Designing a minibinder for the septum formation initiator of Rhodoplanes serenus

Our target is the septum formation initiator of Rhodoplanes serenus, or possibly one domain of it: MSECLVVLSAATAADVLAALRSRFRVTSALPPRLAVVDVDDAEAESALARLRATPGVEAVVADPAAPIPGGLTADELLFVDAWRQRPALRSKARPGEGLPWDAEGFEPPDRPRRR

Our starting design is a three-helix minibinder of 86 residues: GKEERRALLRRYARKIREYPRWFERAGGPSPDRLERALYNVTRMLNHFLDVSAWVDPGDPEELELAIRVLRLFRELRQALRARLAQ

Predicted structure:
């Protein structure tokens, strides 16, 4: 599974984000323009083609190391920076190699399960 | 609902701000402790990215909180990396 960055047109972003959520697994988003979609590696070319063909999608970036489209705000670039770091997280996610996630003073809040 | 999402975002911000105090209270800096801290903060950032999938695009207050959380994560990770490089 790979997470792709999707850049949306600001004019239609809410409608496009809803459409993405109905067709793909959206794992993160920063409205109005940014979403991250989880794509099966076995179907990556087909999924990327479908994402790029979706109306209101301005760009799809599959490789975290690839250049990103221009025209993003400073706030949007913070989100992109966070997205770029997720592959490193996954490569280092082995039990027992750090402080527990529930350590005093560092317990992350739970993710909402449903909306 | 909306209040629950905002409370969650504020808890993230609070946890990130409190982390340096906890780190110093638990012991002195060492490369091993700094690498573990960077790993754990990065795991928390990963969890926050999953939470961001549901931020309401029509709520500017939620968006501002989410951006603030991202900035706090970036600053903390940068500080830990700088200390590790010493």
């Amino acid at each position: 599974m790979s997470e792709c960055l999707v850049v949306l047109s600001a004019a239609t972003a809410a409608d496009v984000l809803a459409a993405l959520r109905s067709r793909f697994r959206v794992t993160s988003a920063l409205p109005p323009r940014l979403a991250v979609v989880d794509v099966d590696d076995a179907e990556a070319e087909s999924a990327l083609a479908r994402l790029r063909a979706t109306p209101g999608v301005e760009a799809v970036v599959a490789d975290p190391a690839a250049p990103i489209p221009g025209g993003l705000t400073a706030d949007e670039l913070l989100f992109v920076d966070a997205w770029r770091q997720r592959p490193a997280l996954r490569s280092k996610a082995r039990p027992g190699e750090g402080l527990p996630w529930d350590a005093e003073g560092f317990e992350p809040p739970d993710r909402p399960r449903r909306r | 609902g909306k209040e629950e999402r905002r409370a969650l975002l504020r808890r993230y911000a609070r946890k990130i701000r409190e982390y340096p105090r906890w780190f110093e209270r638990a012991g002195g800096p060492s490369p091993d402790r700094l690498e573990r801290a960077l790993y754990n903060v990065t795991r928390m950032l990963n969890h926050f990215l999953d939470v961001s999938a549901w931020v309401d695009p029509g709520d500017p207050e939620e968006l501002e909180l989410a951006i603030r959380v991202l900035r706090l994560f970036r600053e903390l990770r940068q500080a830990l990396r700088a200390r590790l490089a010493q």

All the structures and binding effects here are predicted by computer, and none has been measured.

Let's look at the site. In the starting model, the binder's second helix lies against the target's A82, R86 and L89, and its end reaches a strand at the target's T27 to A29. The following binder loop covers the target's P31. The third helix meets the target's D75, L78 and Q85, while the first faces a long target loop that includes F106 and P109. We compare each mutant with the incumbent, the best design up to that point.

Mutant 1 changes K to H at position 15 and N to M at position 40, and it ranks about level with the starting design. In the first helix, K15 only grazes the target's long loop, whereas histidine rests on the target's P109. In the second, methionine keeps contact with the target's F106 but loses the asparagine's contact and backbone hydrogen bond with the target's L99. The gains and losses may cancel, and we keep the starting design.

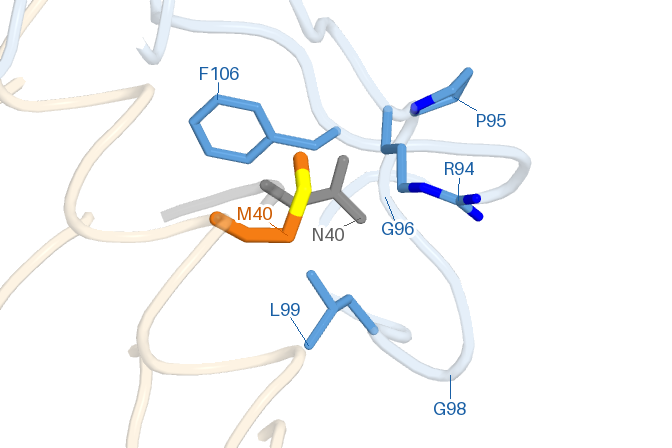
N to M at position 40 near the target's L99 and F106, with the old side chain in gray, the new one in orange and target residues in blue. In every panel, a dashed line is a polar contact in that particular model; some don't hold up in repeat predictions, and the text doesn't count them.

Mutant 2, L to R at position 63, is predicted to leave binding about the same. This third-helix leucine brushes the target's L30 and P31. Arginine donates a hydrogen bond to the backbone of that proline, and the binder shifts. A bond exposed to water often gains little, which may be why the incumbent stays.

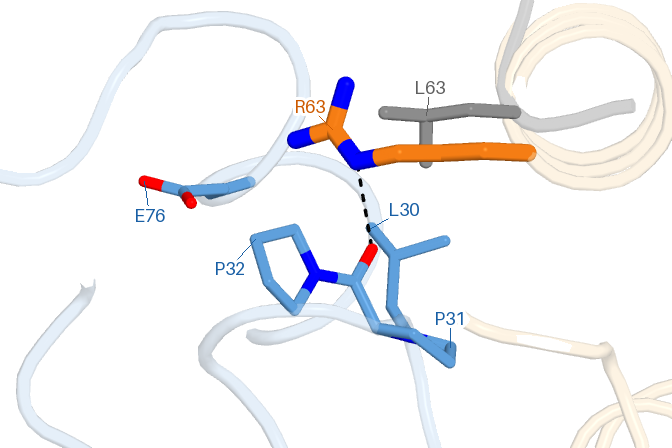
L to R at position 63, beside the target's L30, P31 and P32.

Mutant 3 changes R to A at position 74, and it is far superior by the score. Both side chains touch the target's L78 from the third helix, so the local contacts do not explain the gain. Plausibly, a small, helix-favoring alanine suits this hydrophobic neighbor better than a long, charged arginine does. Elsewhere, the binder's R11 and K15 settle against the target's P109. This is our new incumbent.

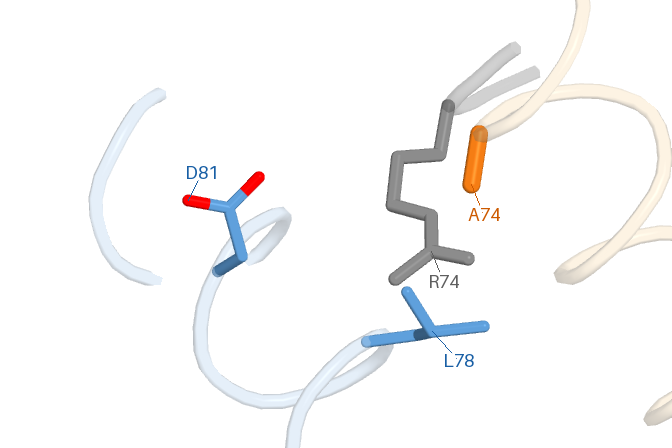
R to A at position 74, with the target's L78 and D81.

Mutant 4 pairs Y to N at position 39 with V to L at position 55, and together they are predicted to boost binding. On the second helix, the tyrosine's contact with the target's L89 goes, and asparagine finds no lasting partner. In the loop, leucine still covers the target's P31 and adds a hydrogen bond from its backbone to the target's R21. The binder moves, bringing its P57 against the target's A14 and L17 while its first helix leaves the target's P109. A better-seated loop is a reasonable explanation, though we cannot divide the credit. Both mutations go forward.

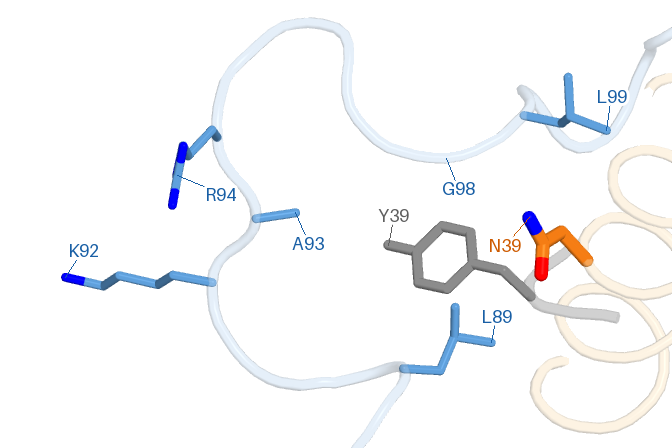
Y to N at position 39, near the target's L89, K92 and R94.

Mutant 5 has L to A at position 55 and L to Y at position 63. It ranks far lower. Alanine hardly reaches the target's P31, and the backbone bond to the target's R21 disappears. Tyrosine touches the target's L30 and P31 and bonds to the proline's backbone, but in the shifted pose the binder's S52, A53 and P57 each lose a contact. The loop seems to have lost its footing, whether from too little bulk at 55 or too much at 63. We keep neither mutation.

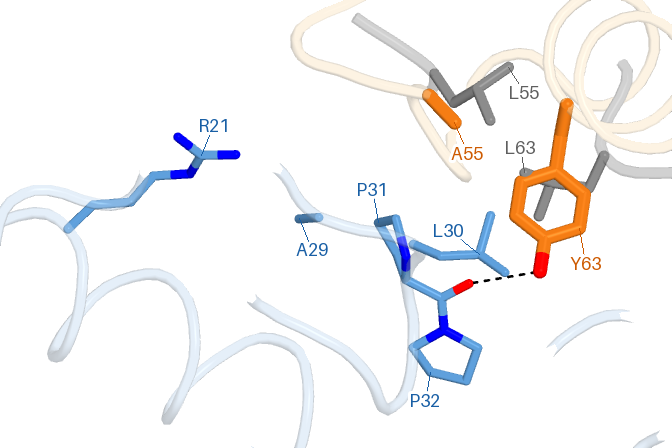
L to A at position 55 and L to Y at position 63, with the target's R21, L30 and P31.

Mutant 6, with L to F at position 49 and L to M at position 55, is predicted to diminish binding greatly. The second helix's L49 sits among the target's F79, A82 and R86. Phenylalanine keeps these neighbors and also reaches the target's S28, V36 and W83, while methionine preserves the contacts at 55. So lost contacts do not account for the result. The ring may crowd its pocket and displace the binder, or the flexible methionine may hold the loop less well. Both leucines stay.

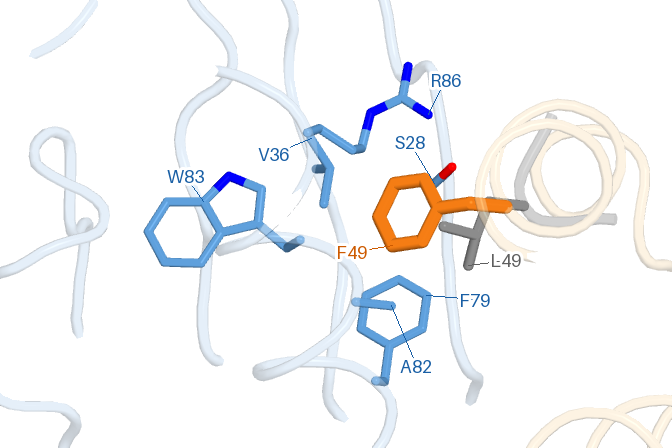
L to F at position 49, among the target's S28, V36, F79, A82, W83 and R86.

Mutant 7 changes K to Q at position 15 and N to L at position 39, with essentially no change in rank. The lysine only skims the target's P108, while glutamine, in a shifted pose, bonds to the backbone of the target's G105 and touches its F106. Neither residue at 39 holds a steady contact. These added ties to the long loop appear to be worth little, and the incumbent stands.

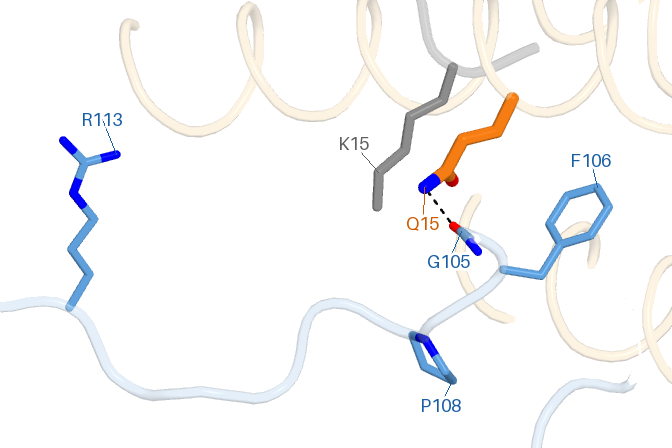
K to Q at position 15, near the target's G105, F106 and P108.

Mutant 8 brings E to W at position 35 and N to F at position 40, and it is inferior by the score. Position 35, early in the second helix, has no stable target partner before or after. Phenylalanine at 40 touches the target's F106, as asparagine does. The pose moves, but the contacts offer no clear cause. Perhaps the large rings add exposed hydrophobic surface without finding a pocket. We set them aside.

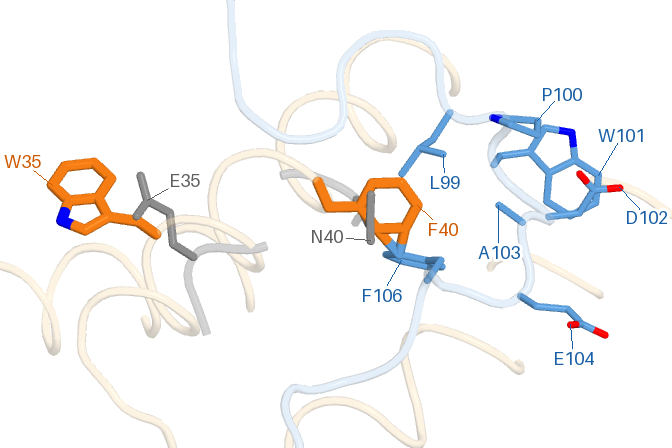
N to F at position 40 and E to W at position 35, near the target's L99, W101 and F106.

Mutant 9 combines R to L at position 43 with L to Y at position 70, and the pair is predicted to be harmless but no help. Leucine at 43 gives up the arginine's contact with the target's L89. Tyrosine at 70 takes over the leucine's place against the target's L78 and F79, and as the binder shifts, its N46 and L49 gain hydrogen bonds to the target's R86 and S28. This hydrophobic patch apparently has room for a ring. The incumbent is unchanged.

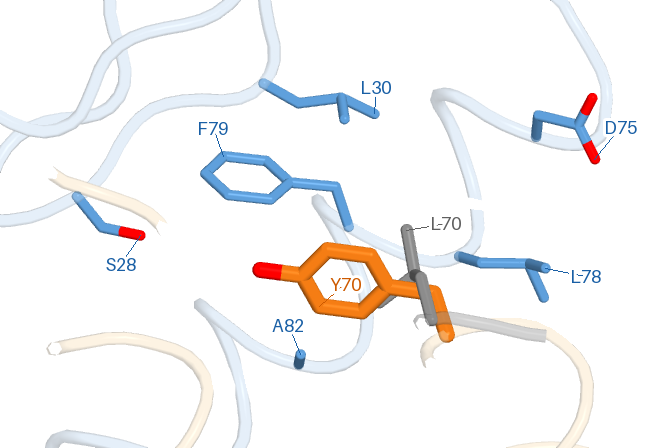
L to Y at position 70, with the target's D75, L78 and F79.

Mutant 10 changes R to Q at position 71 and A to R at position 74, and it is predicted to be very harmful. The third helix trades its salt bridge with the target's D75 for a neutral hydrogen bond, and glutamine also touches the target's L78. Arginine returns beside that same leucine, and the pose shifts. Since mutant 3 isolates a strong preference for alanine at 74, the reversal probably explains at least part of the drop. The lost charge pair may add to it. We keep R71 and A74.

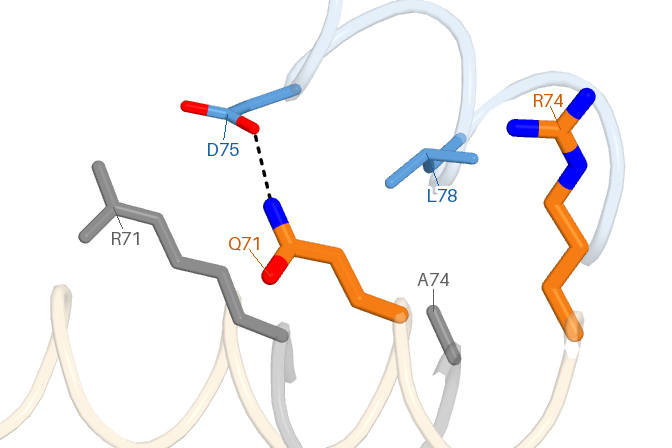
R to Q at position 71 and A to R at position 74, facing the target's D75 and L78.

Mutant 11 carries L to P at position 70 and R to K at position 71, and it ranks far below the incumbent. The original residues cover the target's L78 and F79 and pair with its D75. The mutant cannot be placed on the target with confidence, so we have no new contacts to read. Lysine preserves the charge, whereas proline lacks the backbone hydrogen that a helix needs, making it the likelier cause. Neither goes forward.

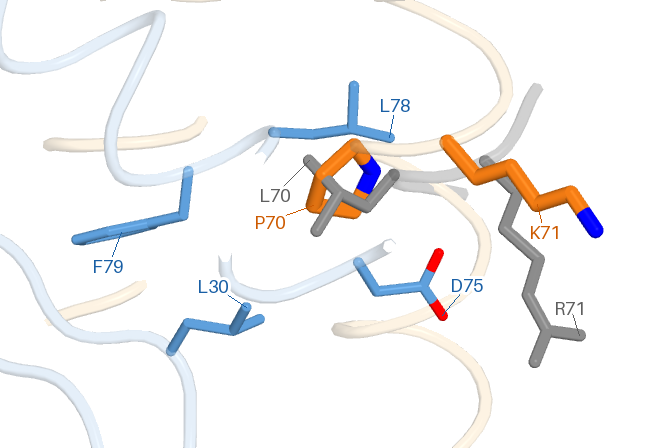
L to P at position 70 and R to K at position 71, with the target's D75, L78 and F79.

Mutant 12, E to D at position 35 with M to L at position 44, scores much like the incumbent. Aspartate forms a salt bridge with the target's R94, where glutamate has no steady partner. Leucine keeps the methionine's contact with the target's F106 and adds its W101. Both look chemically sensible, but contacts with a potentially mobile loop may count for little, and we do not adopt them.

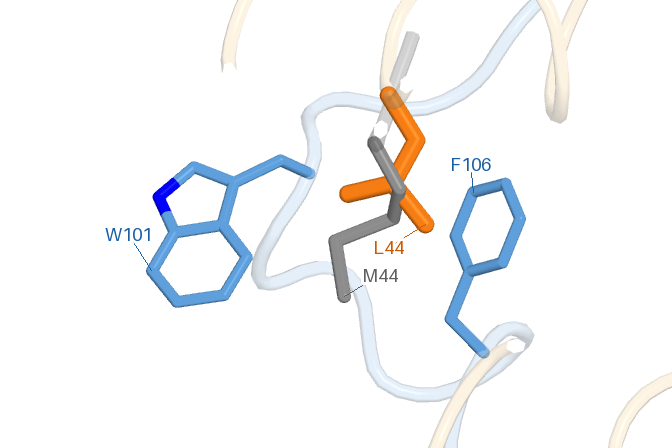
M to L at position 44, beside the target's W101 and F106.

Mutant 13 changes H to E at position 47, and its predicted effect is neutral. This second-helix histidine has no regular contact, and glutamate only just reaches the target's R111, without a salt bridge. As the binder shifts, its N40 and A53 gain contacts while its M44 loses the target's F106. Position 47 seems peripheral, so histidine stays.

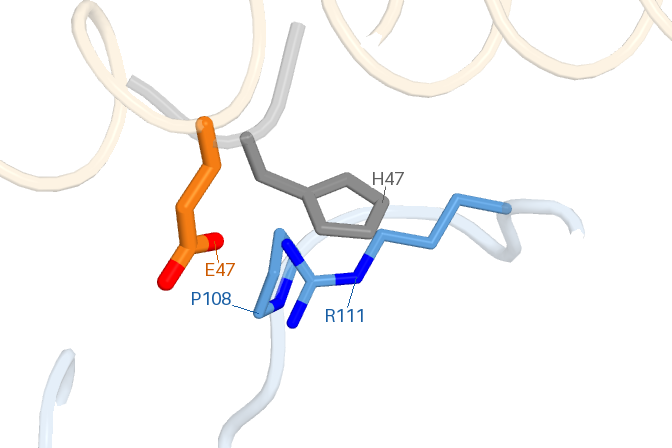
H to E at position 47, near the target's P108 and R111.

Mutant 14 changes R to Q at position 33 and T to E at position 42, and the combination is predicted to be helpful. Neither residue at 33 engages the target steadily. At 42, in the second helix, glutamate keeps the threonine's contact with the target's L89 and reaches a salt bridge with its K92. Elsewhere, the binder's R11 gains the target's W101 and D102, and the binder's Y19 meets the target's P108. The new charge pair at 42 is the most direct explanation, though removing R33 may also help near a basic surface. This becomes the incumbent.

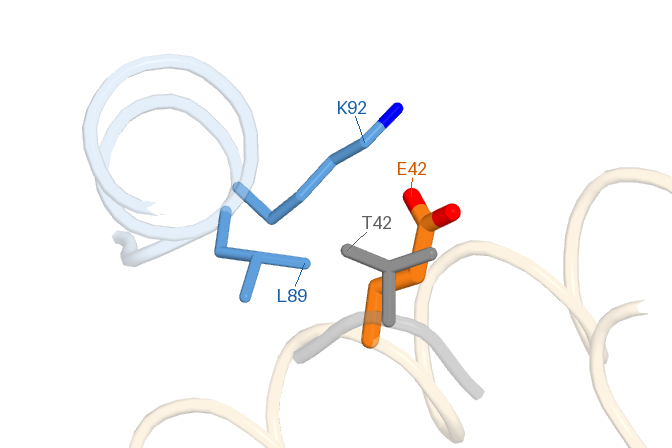
T to E at position 42, with the target's L89 and K92.

Mutant 15 is E to K at position 42, and it ranks lower. Lysine still touches the target's L89, but the salt bridge to the target's K92 is gone. The binder's R43 also leaves that lysine, and the binder's R25 loses its pairing with the target's D110. Because this mutation comes alone, it supports the inference that negative charge suits position 42. We retain glutamate.

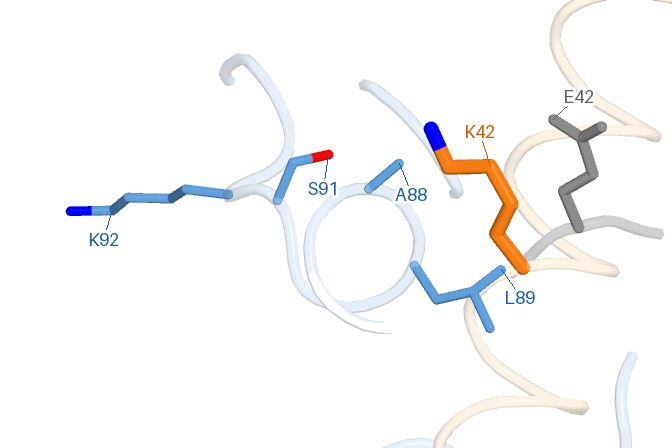
E to K at position 42, near the target's L89 and K92.

Mutant 16, A to S at position 26, makes no appreciable difference to predicted binding. This position lies in the loop after the first helix, and neither side chain has a consistent target contact. A small change away from the interface is unlikely to matter, and we keep alanine.

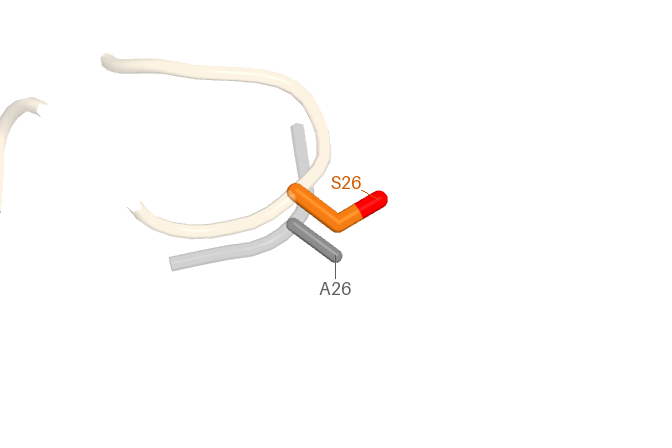
A to S at position 26, with no target residue close enough to be drawn.

Mutant 17 has Y to F at position 12 and N to Q at position 40, and it roughly ties with the incumbent. Both rings at 12 rest against the target's W101, suggesting that the tyrosine's hydroxyl is dispensable. The longer glutamine at 40 reaches the target's F106, which asparagine now only grazes, but the pair brings no net gain. The incumbent holds.

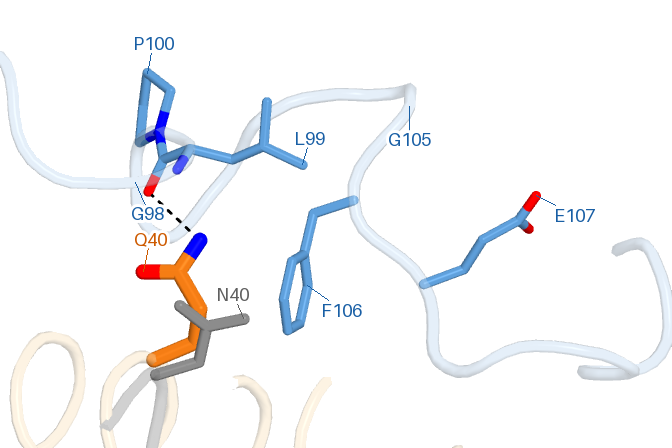
N to Q at position 40, near the target's L99, G105, F106 and E107.

The best design overall is therefore mutant 14. It carries R to Q at position 33, Y to N at 39, T to E at 42, V to L at 55 and R to A at 74. It ranks far above the start, with a confidently predicted interface.

Here is its sequence: GKEERRALLRRYARKIREYPRWFERAGGPSPDQLERALNNVERMLNHFLDVSAWLDPGDPEELELAIRVLRLFAELRQALRARLAQ

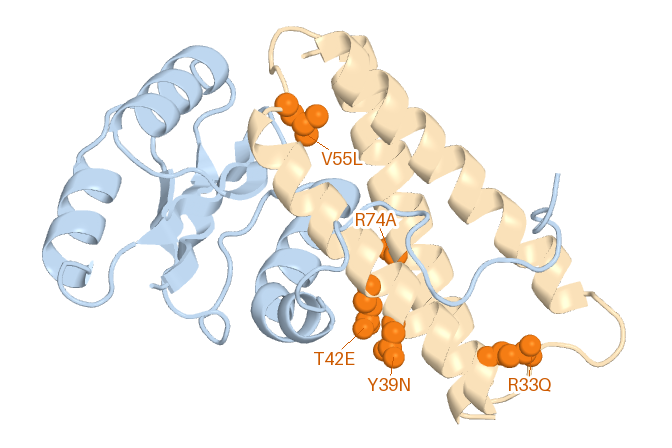
The whole final complex, with the target in pale blue, the binder in pale orange and the side chains that differ from the start as orange spheres.

So what does this target want from a binder? The predictions favor a hydrophobic core of well-fitted side chains: L49 against the target's F79 and A82, L70 against its L78 and F79, and a small alanine at 74 beside its L78. They also favor a closely seated binder loop, with L55 and P57 over the target's P31 and the backbone of 53 and 55 bonded to the target's R21.

Around this core, the models favor complementary charges. The best evidence is for glutamate at 42, facing the target's K92. The binder's D50 also pairs with the target's R86, and its R71 with the target's D75, though neither is tested alone. The first helix offers aromatic and charged side chains to the target's long loop, but its partners there vary, and extra contacts with that loop often leave the ranking unchanged.

The predictions argue most directly against arginine at 74 and lysine at 42. From paired mutations, they also caution against proline within the third helix, replacing L55 with alanine or methionine, and large rings at 35, 40, 49 and 63. Above all, they favor fit and charge matching over simply touching more of the target.